Q: The target is a DUF1579 domain-containing protein from Flavobacteriaceae: MTKTIDSRFVGKWKGSDEGKVIPGQINFWMMHRKINGTFEIIFETHYEDGTAEQFFETGNWYVIDDVFYEYRESDEQTDAYQFEFLSPQIIQFIEINSDNENLYIFKDYKLIEN

The starting design is an 80-residue minibinder: EEEEEELGLLSPEEMRETFELYWLLEDEFDAWEAAARKSGLLSPEELEEARKAFEDFFEDFMRNASSPSFSERKKKRRRR

The predicted pose of the binder on its target:
């Protein structure tokens, strides 16, 4: 299996899980995927009690056979997603290997380019 | 009066603004890098070292300004 860097994913993106991933929390992110297969991301996590936290993460991304992979350095986990470009500026991701038939679907929206 | 070192945690708004500012600085760095490469005054190794230094500075800043990672906090992790 050969990892590839699909240039369509490169750039600066934002999104949200809309509270649909982990009960009681809502996440927003802003990220930069780089052509060298690295990424940097910030998360803004809002909890049920009204508090919020900010996280900064780094890792690697790549594509194998039309599946998008995201390796996170902090916990050494790799997530896999099916994806569809709804436009060059909007990517829909669908989590693979959900435990309970519920799909986790989210979108990256491309930020203004210079 | 500095009995406890305050982590330089940024507010949500400050974090977003800082990340966006970094992207603007990165654009300026990219322009500089392109010009430096065209001039031939710096070797490929020197250009690579400059980019790494730029990126390392930002990453260190952001890690010091944010909450500890999931593995360090041992909290239930958000997914992606």
């Amino acid at each position: 299996m050969t990892k590839t860097i699909d240039s369509r994913f490169v750039g600066k993106w934002k999104g949200s899980d809309e509270g649909k991933v982990i009960p009681g929390q809502i996440n927003f992110w802003m990220m930069h995927r780089k052509i060298n297969g690295t990424f940097e991301i910030i998360f803004e996590t809002h909890y049920e009690d009204g508090t919020a936290e900010q996280f900064f993460e780094t890792g690697n991304w790549y594509v194998i056979d039309d599946v998008f992979y995201e390796y996170r350095e902090s916990d050494e986990q790799t997530d896999a997603y099916q994806f569809e470009f709804l436009s060059p500026q909007i990517i829909q991701f669908i989590e693979i290997n959900s435990d309970n038939e519920n799909l986790y679907i989210f979108k990256d929206y491309k930020l203004i380019e210079n | 009066e500095e009995e406890e070192e305050e982590l330089g945690l940024l507010s949500p708004e400050e974090m977003r603004e800082t990340f966006e500012l970094y992207w603007l600085l990165e654009d300026e760095f990219d322009a500089w890098e392109a010009a430096a490469r065209k001039s031939g005054l710096l070797s490929p190794e020197e250009l690579e070292e400059a980019r790494k230094a730029f990126e390392d500075f930002f990453e260190d800043f952001m890690r010091n300004a944010s909450s500890p990672s999931f593995s360090e906090r041992k909290k239930k992790r958000r997914r992606r």

How does it sit?

A: All structures and binding outcomes here are computed predictions, not measurements. The binder lies across the target's strands. Its first helix sets Phe19 and Trp23 around target Met30, its second covers target Phe56, and its arginine-rich tail reaches target Phe43 and nearby acids.

Q: What does E55P+E59S do?

A: Predicted binding is greatly reduced, and the variant cannot be placed reliably. In the starting design, binder Glu55 forms a salt bridge with target Lys34. Proline removes that charge and may distort the second helix, though its effect cannot be separated from serine's.

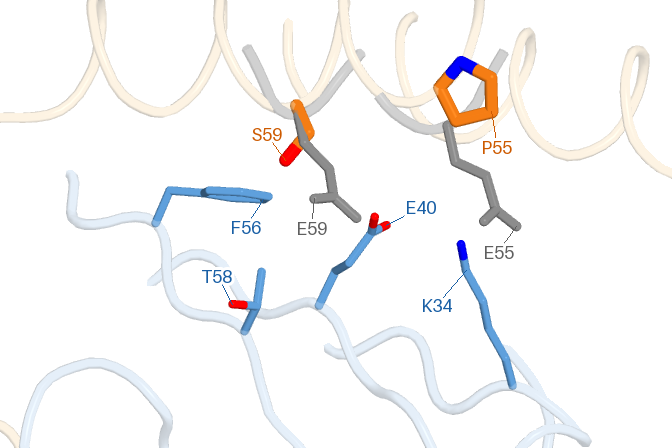
E55P+E59S near target Lys34, Glu40 and Phe56, with old side chains gray, new ones orange and target residues blue. The close-ups each come from a single predicted structure, whose polar contacts are dashed; the text follows the consensus of the predictions, so the two can differ.

Q: And E20M+Y22R+R63F?

A: This is predicted to be very harmful, leaving no dependable pose. Phenylalanine cannot reproduce binder Arg63's hydrogen bond to target Thr58, and the binder's new Arg22 might repel target Lys34. The change at binder Glu20, which touches target Met30, could also matter.

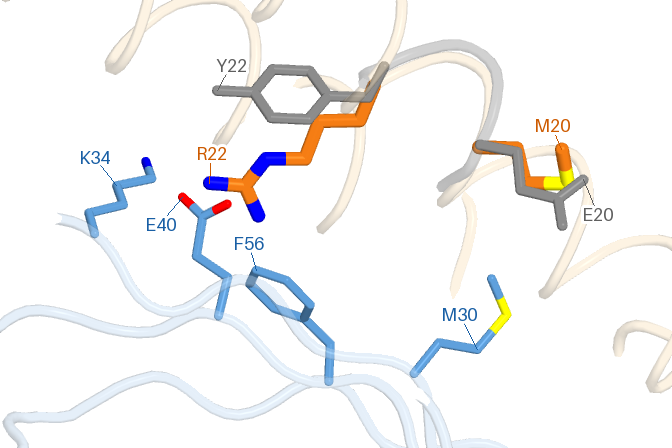
E20M+Y22R laid onto the earlier pose, beside target Met30, Lys34 and Glu40.

Q: What about E59A+K75N+R79Y?

A: Predicted binding is improved, making this the best design so far. Binder Ala59 removes a negative charge near target Glu40 while still touching Phe56. In the tail, Tyr79 trades a salt bridge with target Glu95 for packing against target Ile22 and Tyr104. Either change could help; binder position 75 has no lasting contact before or after.

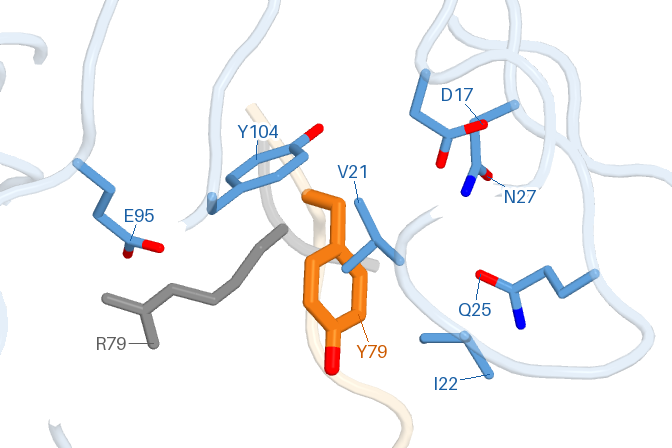
R79Y among target Val21, Ile22, Glu95 and Tyr104.

Q: Building on that, R77A+Y79I?

A: Predicted binding is reduced. Binder Ile79 meets target Val21 and Asn27 but gives up Ile22 and Tyr104, suggesting the larger ring fits better. Binder Arg77 only grazes the target beforehand.

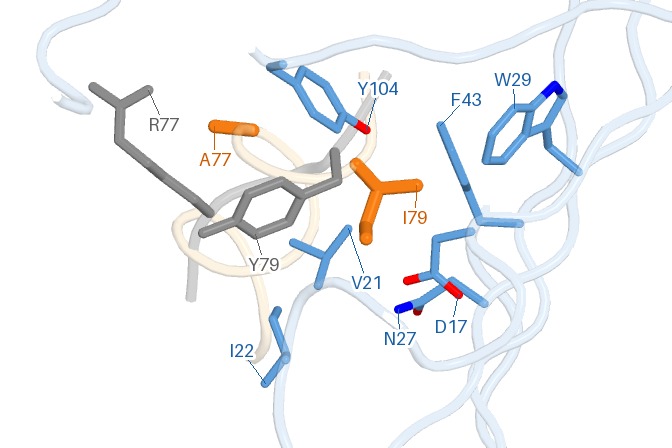
R77A+Y79I with target Val21, Ile22, Asn27 and Tyr104.

Q: What comes of E26R+R78W?

A: The pair is predicted to be very harmful, and the binder's position becomes unclear. In the first helix, Glu26 hydrogen-bonds to target His32 and forms a salt bridge with target Lys34, so arginine probably turns attraction into repulsion. Binder Arg78 has no regular partner to lose, though a bulky tryptophan there could also contribute.

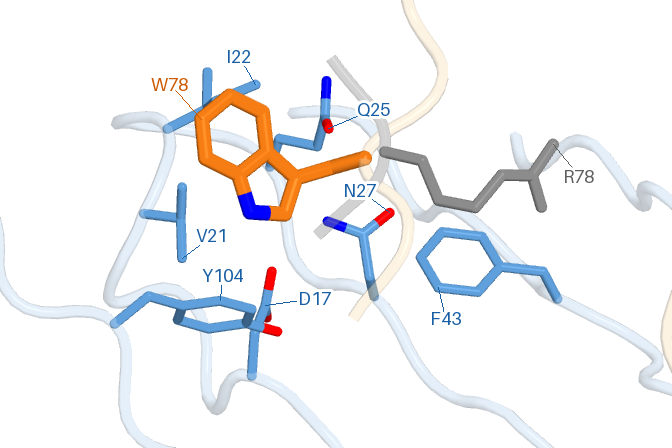
R78W with target Val21, Ile22, Phe43 and Tyr104.

Q: How does M15F+F70A fare?

A: It is predicted to be helpful and is carried forward. In the first helix, Phe15 keeps methionine's contacts with target Ile42 and Gln54 and adds Phe55 and Phe56. That aromatic packing plausibly outweighs the loss of binder Phe70's ring against target Phe55.

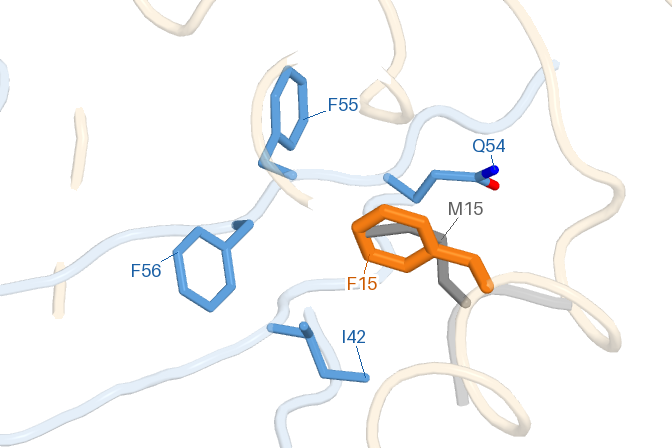
M15F beside target Ile42, Gln54, Phe55 and Phe56.

Q: What happens with S11A+A59D+N75F?

A: Predicted binding is reduced. Binder Asp59 puts a negative charge back beside target Glu40, a likely source of repulsion. The other mutations lie at the interface's fringe, though binder Arg80 also loses contact with target Trp29 and Phe43.

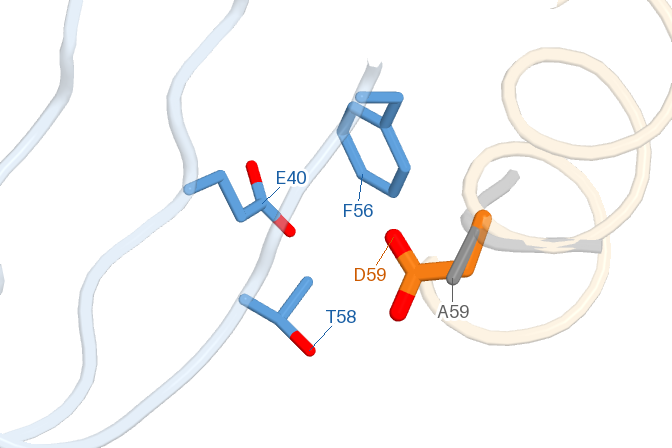
A59D near target Glu40, Phe56 and Thr58.

Q: And F19M+Y22V+E26K?

A: These are predicted to be very harmful, and no reliable pose emerges. In the best design so far, binder Phe19 covers a patch including target Met30, Ile42 and Phe56, binder Tyr22 hydrogen-bonds to target Glu40, and binder Glu26 pairs with target Lys34. Removing both rings and reversing that charge probably undermines the first helix's hold.

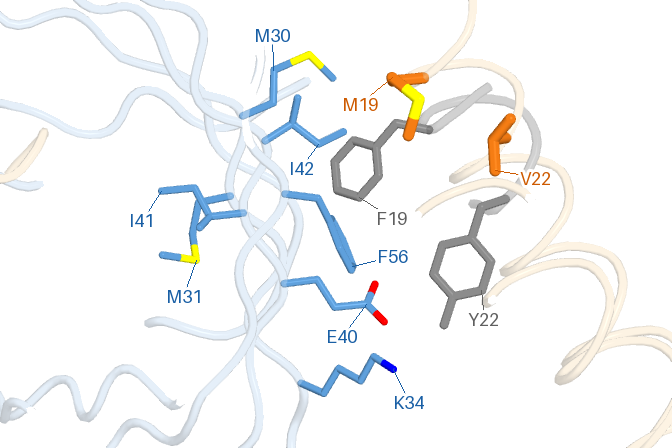
F19M+Y22V with target Met30, Glu40, Ile42 and Phe56.

Q: What about F15W+F19W+R80W?

A: Predicted binding is sharply reduced, with the binder's placement uncertain. Tryptophan may be too bulky where the binder's phenylalanines meet target Ile42 and Phe56. It also cannot replace binder Arg80's salt bridges to target Glu70 and Asp108.

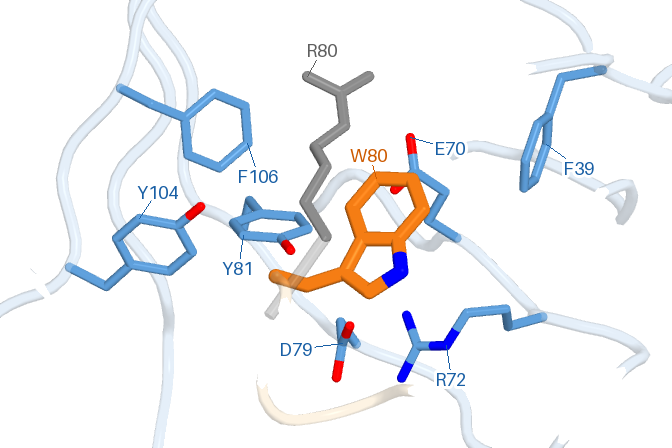
R80W laid onto the earlier pose, near target Glu70, Tyr81 and Phe106.

Q: How about S67A+R80Y?

A: Predicted binding is reduced, and the pose shifts. Binder Tyr80 only brushes the target, without arginine's salt bridges. In the binder's loop, Ala67 keeps the backbone pairing with target Gln54 but loses serine's side-chain hydrogen bond. Either loss could contribute.

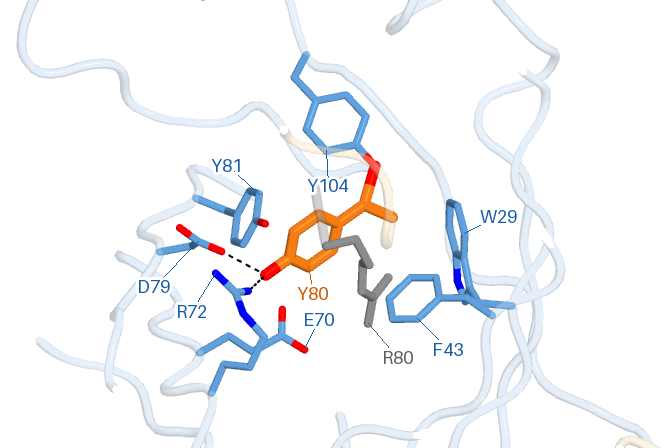
R80Y near target Trp29, Phe43 and Glu70.

Q: What does P12L+A59H do?

A: Predicted binding is improved, and both mutations stay. Binder Leu12 extends from target Glu44 to Ala52 and Gln54, making a backbone hydrogen bond to the latter. Binder His59 hydrogen-bonds to target Glu40 and touches Thr58 as well as Phe56. A hydrogen-bond donor seems to suit this acidic neighbor, though neither mutation is tested alone.

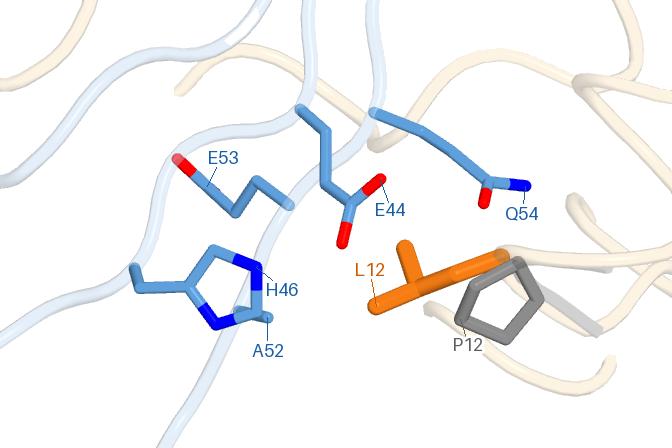
P12L beside target Glu44, Ala52 and Gln54.

Q: And P68I+R73F?

A: The combination is predicted to be harmful. Both new side chains reach target Phe55, but binder Arg73's salt bridge to target Glu53 disappears, as does binder Leu12's backbone hydrogen bond. The added packing, and binder Lys76 taking over the salt bridge, apparently fail to compensate.

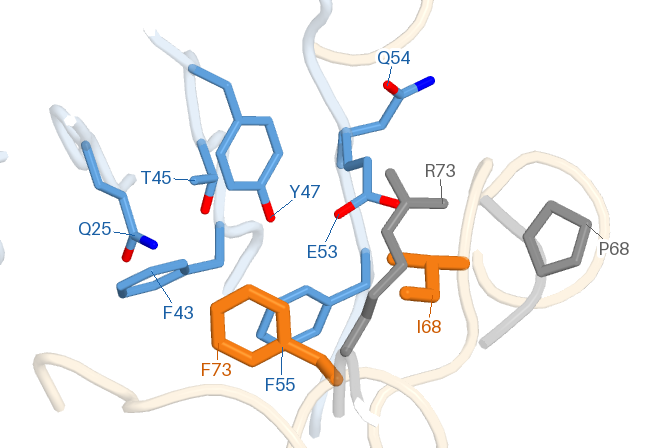
P68I+R73F near target Phe43, Glu53 and Phe55, with the old binder laid onto the new pose.

Q: What about M62L+P68I+S71Q?

A: Predicted binding is improved, giving a new best design so far. Binder Ile68 again rests against target Glu53 and Phe55, where proline hardly reaches. Binder Leu62 keeps methionine's contact with target Phe56, and binder Gln71 has no stable partner. Since Ile68 appears in both variants, R73F is the likelier culprit in the previous one.

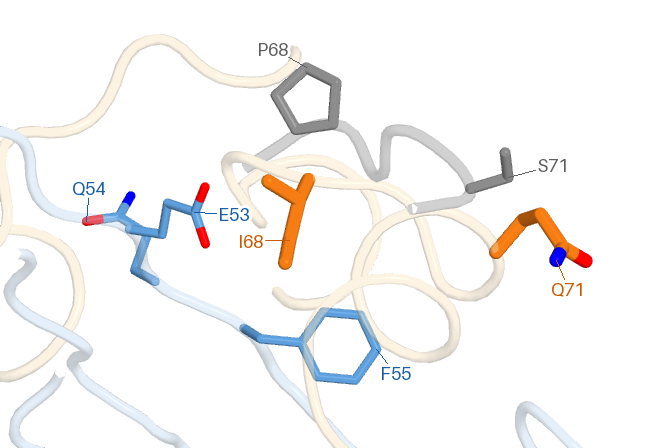
P68I+S71Q with target Glu53, Gln54 and Phe55.

Q: How does F19T+L21E fare?

A: Predicted binding is greatly reduced. Of the broad patch under binder Phe19, the small, polar threonine reaches only target Ile42. Binder position 21 makes no regular contact either way, so the missing ring is the likelier cause.

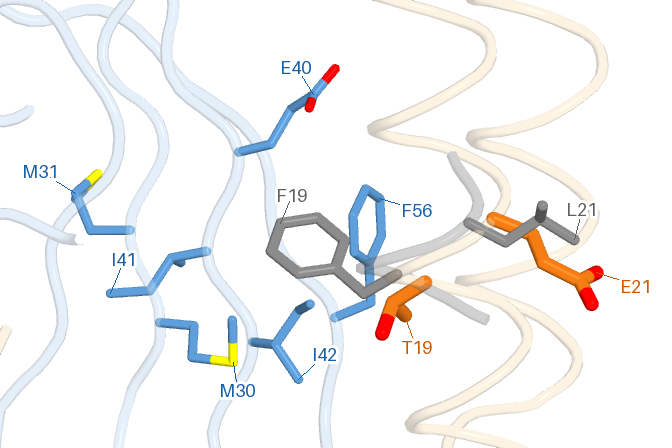
F19T+L21E with target Met30, Ile42 and Phe56.

Q: And F19T+S66A+R73F?

A: This too is predicted to be very harmful. Binder Thr19 again retains only target Ile42, and binder Ala66 loses serine's hydrogen bond to the backbone of target Phe56. Binder Phe73 adds contact with target Thr45, evidently too little to offset the losses.

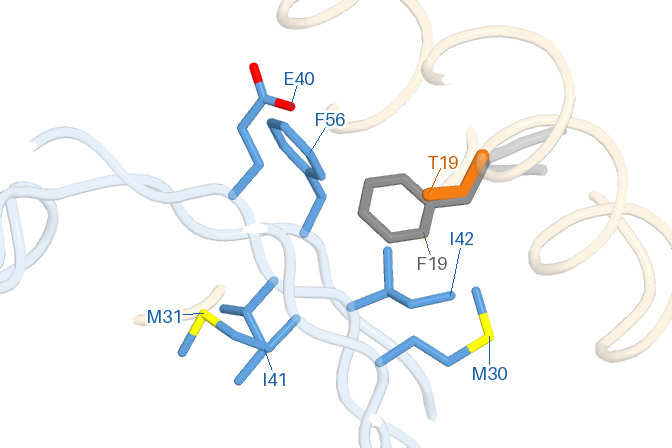
F19T beside target Met30, Glu40, Ile42 and Phe56.

Q: What happens with Y22R+Y79L+R80N?

A: Predicted binding is strongly reduced, and the binder shifts. Its Arg22 gains a salt bridge with target Glu40 but sits near the target's positive Lys34. The tail's tip largely lets go, losing Tyr79's packing among target Phe43, Tyr81, Tyr104 and Phe106, along with binder Arg80's salt bridges.

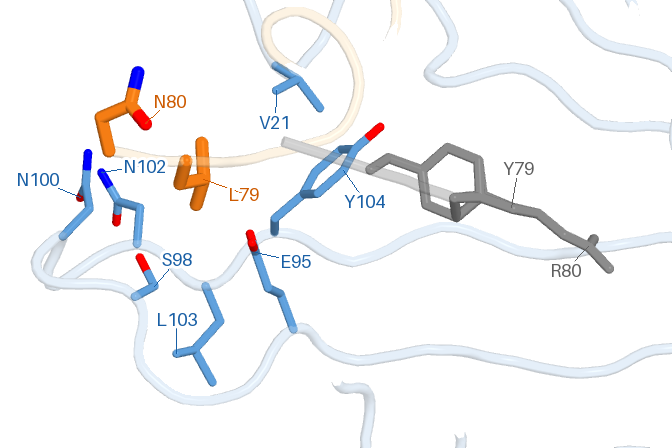
Y79L+R80N near target Val21 and Tyr104, with the old binder laid onto the new pose.

Q: What about H59E+A70F+Y79R?

A: Restoring these starting residues is predicted to be very harmful. Binder Glu59 replaces a hydrogen bond to target Glu40 with likely repulsion, and binder Arg79 leaves the aromatic cluster without finding another partner. Binder Phe70 regains target Phe55, which does not rescue the variant.

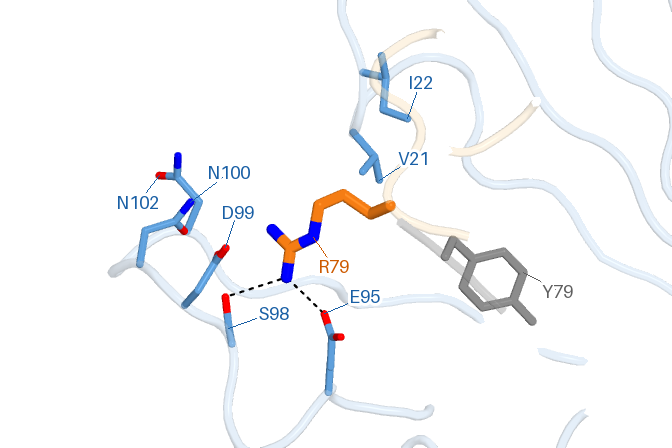
Y79R with target Val21, Ile22 and Glu95.

Q: And L62Q+K76R?

A: Predicted binding is greatly reduced, with no trustworthy pose. Glutamine puts a polar group where binder Leu62 meets target Phe56. That seems the likelier problem, since arginine keeps the charge that pairs binder Lys76 with target Glu53.

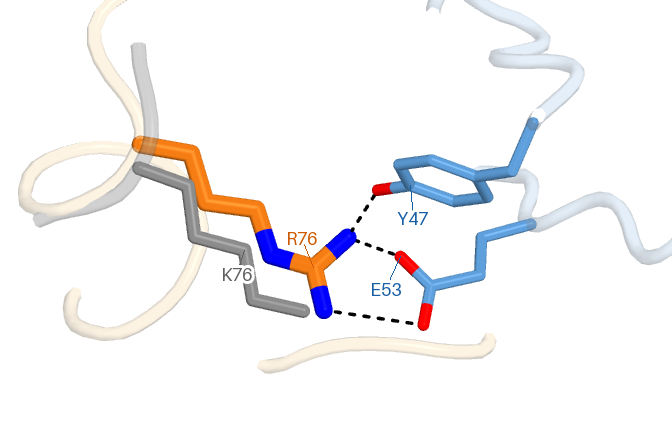
K76R near target Tyr47 and Glu53.

Q: Which design is best overall?

A: The one carrying P12L+M15F+E59H+M62L+P68I+F70A+S71Q+K75N+R79Y: EEEEEELGLLSLEEFRETFELYWLLEDEFDAWEAAARKSGLLSPEELEEARKAFEDFFHDFLRNASSISAQERKNKRRYR

Its predicted binding is greatly improved over the start, and its interface is modelled with confidence.

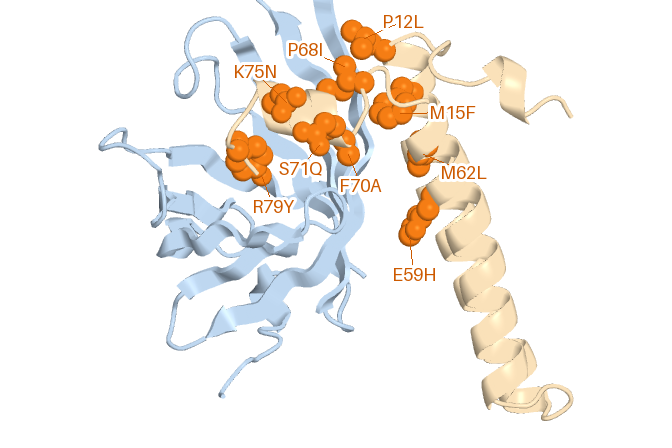
The final complex, with the target pale blue, the binder pale orange and side chains that differ from the start as orange spheres.

Q: What does this target want from a binder?

A: Every variant combines mutations, so individual roles are inferred. The predictions favor hydrophobic cover for the strands around target Ile42, Phe55 and Phe56: phenylalanines at binder positions 15 and 19, leucine at 62 and isoleucine at 68, flanked by binder Leu12 and Trp23.

They also favor matched polar partners. Binder Tyr22 and His59 hydrogen-bond to target Glu40, binder Glu26 and Glu55 pair with target Lys34, and binder Ser66 and Ser67 bond to the target's backbone. The tail does best with Tyr79 in the aromatic cluster and Arg80 facing target Glu70 and Asp108.

On the binder, the predictions argue against acids at 59, a positive charge at 22 or 26, proline within the second helix, polar side chains at 19 or 62, phenylalanine at 73, and losing the terminal tyrosine or arginine.